# Mutations in a helical minibinder against a YolD-like protein

A methionine in a loop of the Brevibacillus YolD-like protein offered a hydrophobic foothold beside a largely polar helix. The starting design, a 63-residue minibinder, laid two helices across this site.

Target sequence: MASKKDDIFGSMRFVLPEHRVLYVEHLEDEKLVPLPILEEDEMQEINSMMHESIHSNQAVRVNWWRSTKGELGIVDEASGWVQKIDMINQRVKLMNQEEVHWINMNQLLRMRWM

Starting binder sequence: SSFIYELWYLLWQLLQALLKALKAAGASEKERRVIIDYAMEAMYEFVKRVRERMEEEERRRRQ

A model of the two together, with the target as the first chain:
């Protein structure tokens, strides 16, 4: 298993290409970011909370990254219940009365109890 | 993180290892989904029982 510590520093090298993209892409007024890198304990917390949300039927507020332009994207937010975890496709289903969100597990950034 | 949170993470890692082993054994996608769905249900029941025991021990200590 590759160390997340090493990958984090490798991701900082991607910041330099991100600076180049921002320089070239003057049409973008939104704050686009690359996929944020989480620490191991942050990933563990999110994983455990998604299971706990299903298990206890407790609502959560979720932040996730969504690609909008290549390796750049935005951070989305929604509240709801984790209704299903699709381990085969590595996605989680977040549902509320208005919307259904299928979120890739590697793009989850934060999960908090409502 | 709490013991329950660590347990979820460990069980999740076991499920991922199971899925990998099923792929290596040549299980079809349909077979993998059936087995993984059942394993996840068993995992939720297991954690439920662990949590119930921990809550009973906490109540006993408060007496």
């Amino acid at each position: 298993m590759a160390s997340k510590k090493d990958d984090i520093f490798g991701s900082m090298r991607f910041v330099l290409p991100e600076h180049r993209v921002l320089y070239v892409e003057h049409l973008e007024d939104e704050k686009l970011v690359p996929l944020p890198i989480l620490e191991e304990d942050e990933m563990q917390e999110i994983n455990s909370m998604m299971h706990e949300s299903i298990h206890s039927n407790q609502a959560v507020r979720v932040n996730w990254w969504r690609s909008t332009k290549g390796e750049l994207g935005i951070v989305d937010e929604a509240s709801g219940w984790v209704q299903k975890i699709d381990m085969i496709n590595q996605r989680v289903k977040l549902m509320n009365q208005e919307e259904v969100h299928w979120i890739n597990m590697n793009q989850l950034l934060r999960m908090r109890w409502m | 993180s709490s013991f329950i949170y660590e347990l979820w993470y460990l069980l999740w890692q076991l499920l991922q290892a199971l899925l990998k082993a099923l792929k290596a054994a040549g299980a079809s996608e349909k077979e993998r989904r059936v087995i993984i769905d059942y394993a996840m249900e068993a995992m939720y029941e297991f954690v439920k029982r662990v949590r119930e025991r921990m809550e009973e021990e906490e109540r006993r200590r408060r007496q």

All structures and changes in binding described here came from computation, not experiment. Each trial mutated the template, meaning the best design up to that point.

## Trial 1: E6K and Q16E

In the binder's first helix, E6 grazed target Q44, and Q16 lay against the loop methionine, target M87. Predicted affinity was higher with E6K and Q16E, and both entered the template. The new side chains kept the same partners, while binder Y5 gained contact with target Q44. The contacts did not clearly explain the gain, and neither mutation could be credited alone.

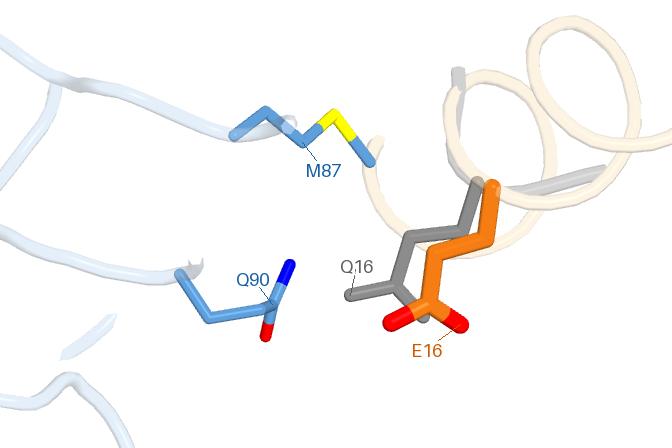
Q16E with target M87 and Q90; the old side chain is gray, the new one orange and target residues blue. The close-ups each come from a single predicted structure, whose polar contacts are dashed; some don't hold up in repeat predictions, and the text doesn't count them.

## Trial 2: W8K and I36V

Binder W8, in the first helix, rested on target S48 and H51, with a hydrogen bond to E52 and a backbone hydrogen bond to N47. In the second helix, binder I36 touched target M87. The pair lowered predicted affinity and was dropped. V36 still reached M87, and K8 bonded to S48 and formed a salt bridge with E52, but lost H51 and N47. A charge pair may have been a poor substitute for aromatic packing, although I36V could have contributed.

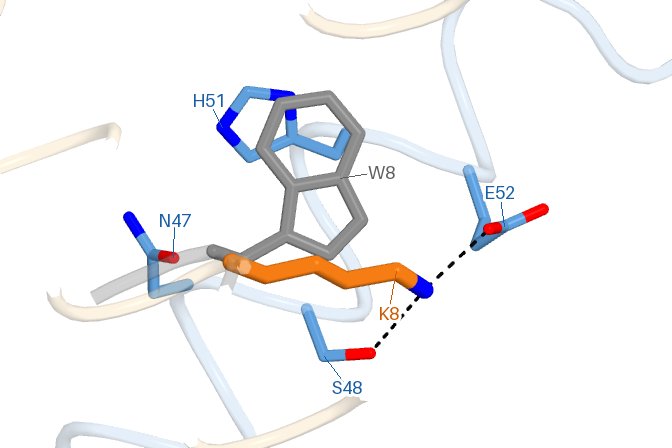
W8K with target N47, S48, H51 and E52.

## Trial 3: E16R and R33K

Binder E16 touched target M87, while second-helix R33 formed a salt bridge with target D86 and leaned on I88, near the like-charged K84. Predicted affinity was far lower, and the template stayed unchanged. The variant could not be placed reliably on the target, leaving the cause unresolved.

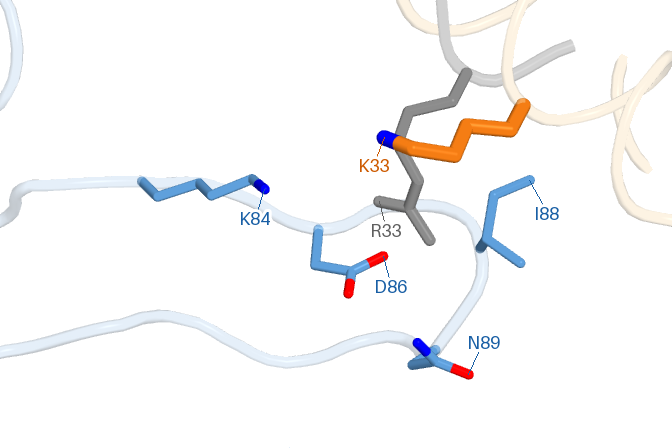
R33K with target K84, D86, I88 and N89.

## Trial 4: L19Y

L19, in the binder's first helix, sat against I88 in the target loop. Tyrosine gave much lower predicted affinity and was rejected. No dependable model of the complex emerged, but a bulky ring with a polar tip plausibly fitted this hydrophobic spot poorly.

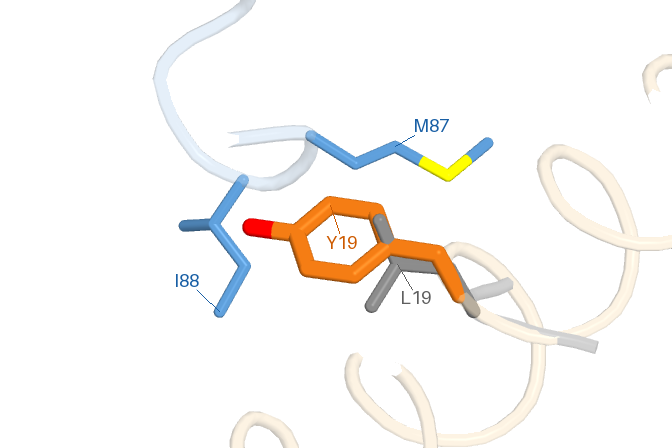
L19Y, laid onto the earlier design's pose, with target M87 and I88.

## Trial 5: Y9N

Binder Y9 lay against Q44 on the target helix. With asparagine, predicted affinity fell sharply, so tyrosine stayed. N9 still touched Q44, and binder E41 gained contact with target H55. These contacts did not account for the drop, which may have reflected the loss of a broad ring or asparagine's weak tendency to form helices.

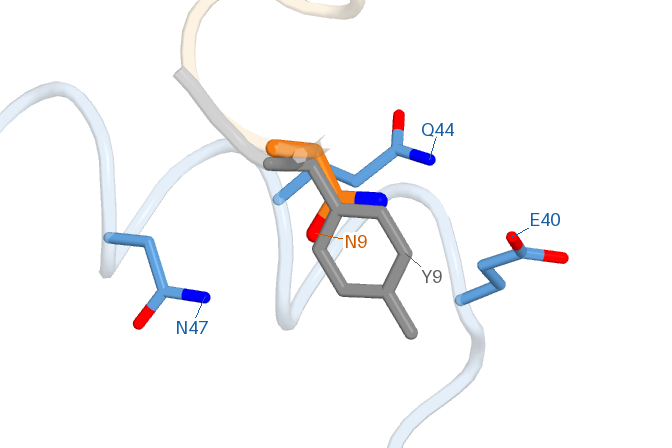
Y9N with target E40, Q44 and N47.

## Trial 6: Y44L

On the binder's second helix, Y44 covered target E52 and H55. The leucine variant had lower predicted affinity and was set aside. L44 only brushed H55, and contacts shifted elsewhere, including loss of the backbone bond between binder W8 and target N47. Leucine was probably too short and nonpolar for this patch.

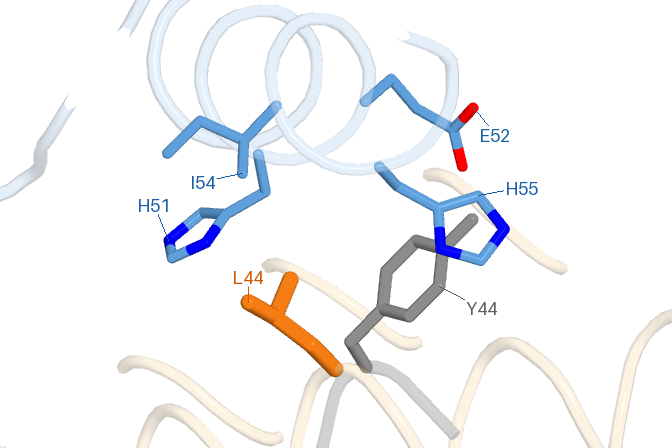
Y44L with target H51, E52, I54 and H55.

## Trial 7: W8Y

Binder W8 contacted target S48 and H51 and bonded to N47 and E52. Tyrosine raised predicted affinity and was carried forward. Y8 preserved those interactions and added packing against E52, while binder Y9 reached target N47 and binder M43 reached target H51. The smaller ring may have let the helices settle closer while still donating a hydrogen bond.

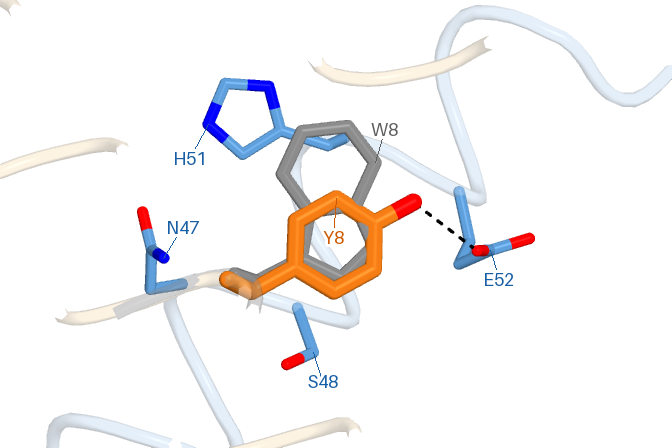
W8Y with target N47, S48, H51 and E52.

## Trial 8: Y9W

Binder Y9 now spanned target M43, Q44 and N47. Predicted affinity was higher with tryptophan, which joined the template. W9 kept these partners and added a hydrogen bond to target E40, although binder W12 lost target I85. Together with Y9N, this suggested that the position rewarded a large aromatic surface.

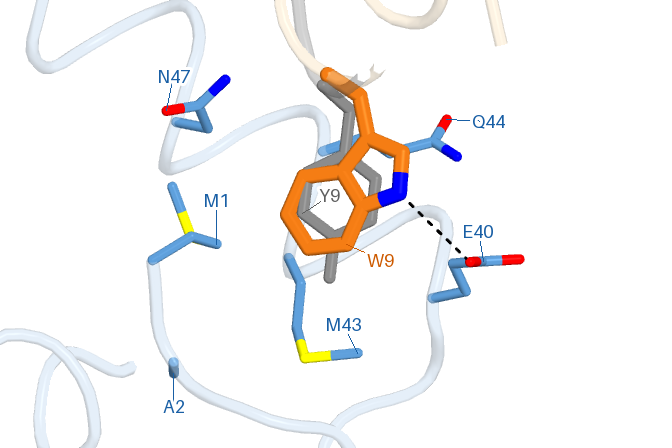
Y9W with target residues including E40, M43, Q44 and N47.

## Trial 9: M40Q

Binder M40 reached from the second helix to target I85 and M87. Glutamine made predicted affinity far lower and was not kept. Q40 hydrogen-bonded to the I85 backbone but gave up the packing, and binder L19 lost target M87. The polar bond apparently could not repay the loss of hydrophobic contact.

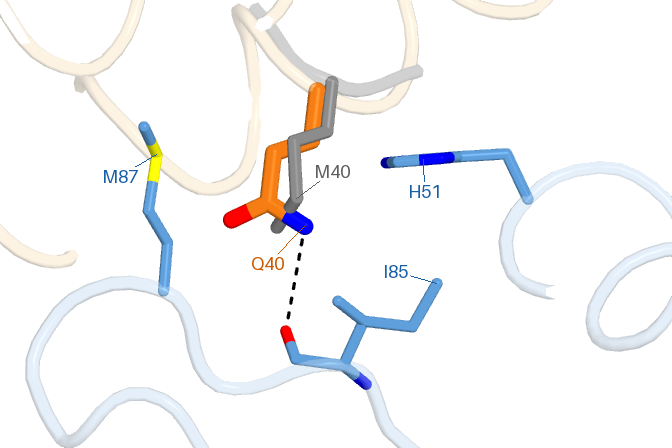
M40Q with target H51, I85 and M87.

## Trial 10: W12M

From the binder's first helix, W12 bridged target N47, M50, H51, M87 and M105. Predicted affinity dropped with methionine, and tryptophan remained. M12 held most of these partners but missed M50, and binder Y44 lost target E52. A slender, flexible chain probably filled this space less completely than the indole ring.

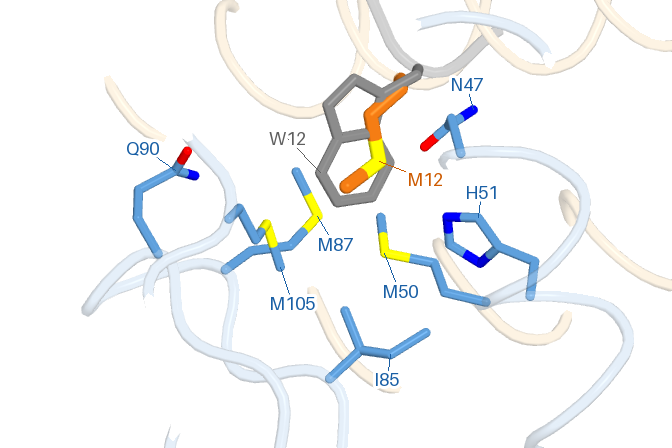
W12M with target residues including N47, M50, H51, M87 and M105.

## Trial 11: Y8H and M43Q

Binder Y8 engaged target N47, S48, H51 and E52, and binder M43, in the second helix, also touched H51. The result was lower predicted affinity, so neither mutation was retained. H8 kept only H51, which Q43 scarcely reached, and binder M40 lost target M87. Histidine may have been too short to bond to E52, but the two mutations' effects were not separated.

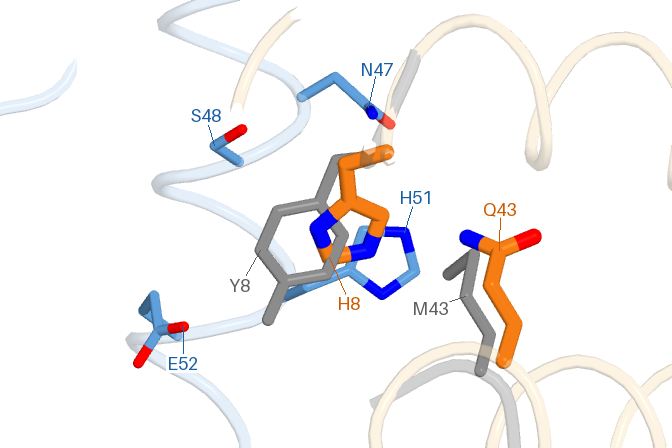
Y8H and M43Q with target N47, S48, H51 and E52.

## Trial 12: Y8E

Glutamate replaced binder Y8, whose ring lay across target S48, H51 and E52. Predicted affinity was much lower, and Y8 stayed. E8 contacted only S48, to which it hydrogen-bonded. Losing the ring while bringing a negative charge near E52 was the likely cost.

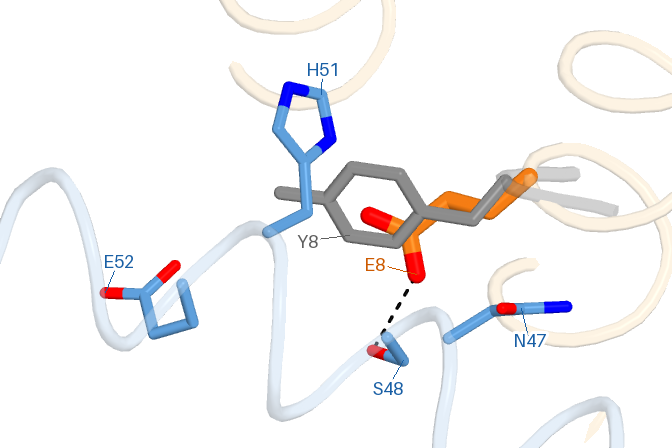
Y8E with target N47, S48, H51 and E52.

## Trial 13: Y5D

Near the binder's N terminus, Y5 rested on target E45 and S48. Aspartate gave higher predicted affinity and became part of the template. D5 touched target Q44 and E45 and hydrogen-bonded to S48, while binder S1 gained contact with target D41 and a bond to Q44. The shorter side chain perhaps let the terminus approach, outweighing repulsion from E45.

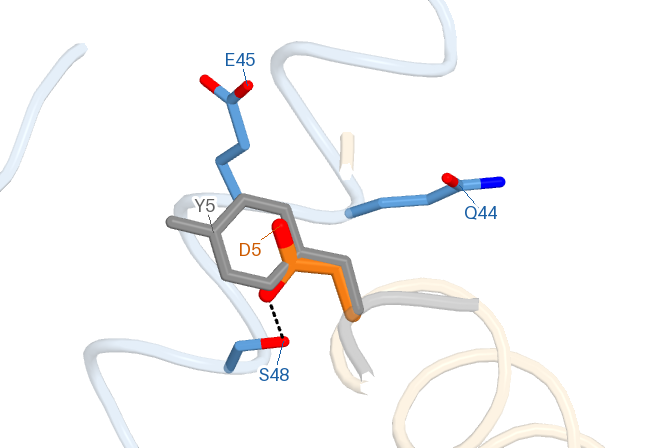
Y5D with target Q44, E45 and S48.

## Trial 14: E16R and Y44R

Binder E16 lay on target M87, and binder Y44 on target E52 and H55. The two arginines left predicted affinity about the same and were not adopted. R16 kept M87, R44 bonded to target H51 and touched I54, and binder D37 lost its salt bridge with target K84. Gains and losses may have cancelled. Tolerance of E16R here suggested, without proving, that R33K had driven the loss in trial 3.

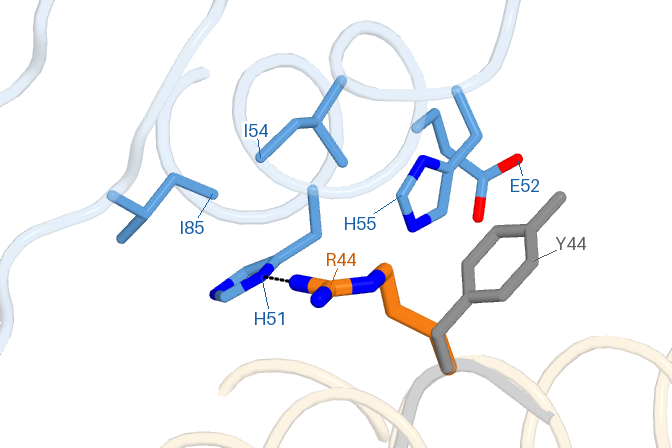
Y44R with target H51, E52, I54, H55 and I85.

## Trial 15: K6G

Binder K6 made only glancing contact with target Q44. Predicted affinity was essentially unchanged with glycine, and the template kept lysine. G6 remained marginal, while binder S1 lost target D41 and Q44, and binder D5 lost Q44. Neither the lysine nor those terminal contacts appeared essential.

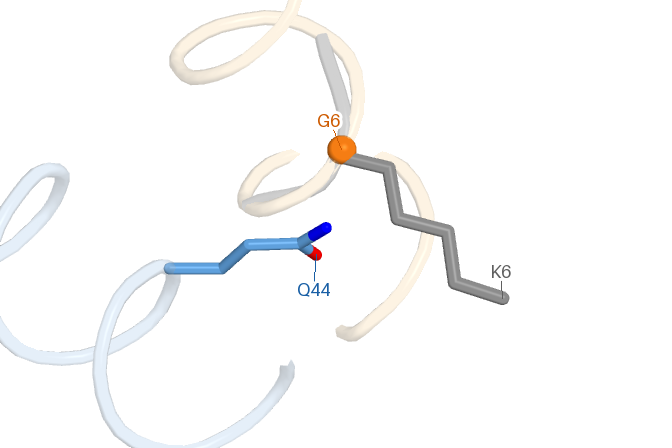
K6G with target Q44.

## Trial 16: L19F

Binder L19 nestled against target M87 and I88. Phenylalanine lowered predicted affinity and was discarded. F19 kept only I88, and binder W12, D37 and M40 lost target M50, K84 and M87, respectively. As with tyrosine, a ring here may have crowded the loop and displaced the binder.

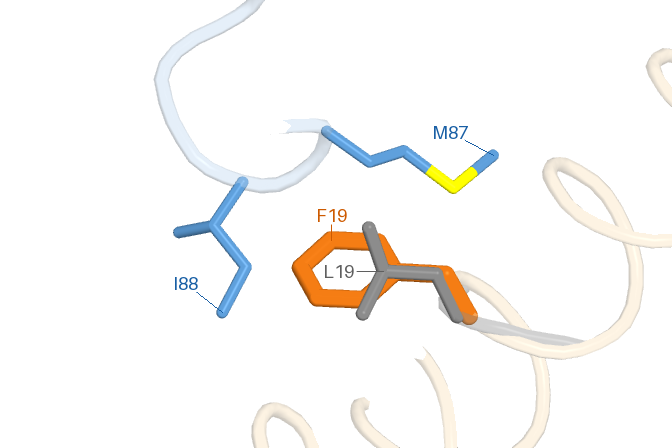
L19F with target M87 and I88.

## The resulting design

The best design carried Y5D, E6K, W8Y, Y9W and Q16E, and its predicted affinity was far higher than that of the start. Its interface was modelled with confidence, although the bond from binder W9 to target E40 no longer appeared.

Final binder sequence: SSFIDKLYWLLWQLLEALLKALKAAGASEKERRVIIDYAMEAMYEFVKRVRERMEEEERRRRQ

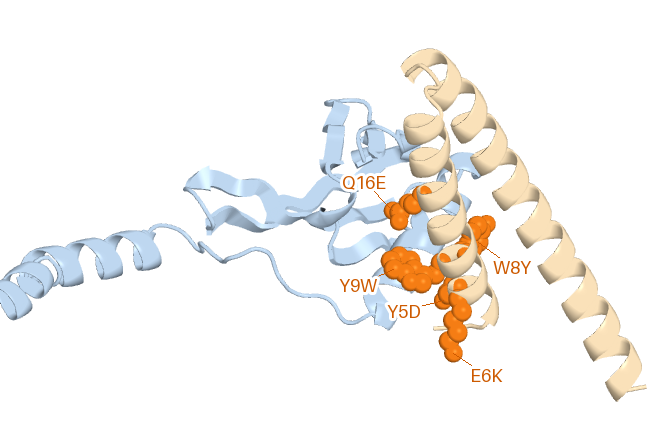
The final complex, with the target pale blue, the binder pale orange and side chains that differ from the start as orange spheres.

## What the predictions favored

Against the target helix, the predictions favored aromatic binder residues: a hydrogen-bonding tyrosine at position 8 and tryptophans at 9 and 12. Around target I85, M87 and I88, they favored nonaromatic hydrophobic side chains, namely binder L19 and M40, probably supported by binder R33 pairing with target D86. Binder position 5 did better with a short hydrogen-bond acceptor, position 44 seemed to need a long side chain with a polar end, and positions 6 and 16 appeared tolerant.

The changes to avoid in the binder, by these predictions, were rings at 19, glutamine at 40, leucine at 44, and loss of the large rings at 8, 9 and 12, especially to glutamate at 8 or asparagine at 9.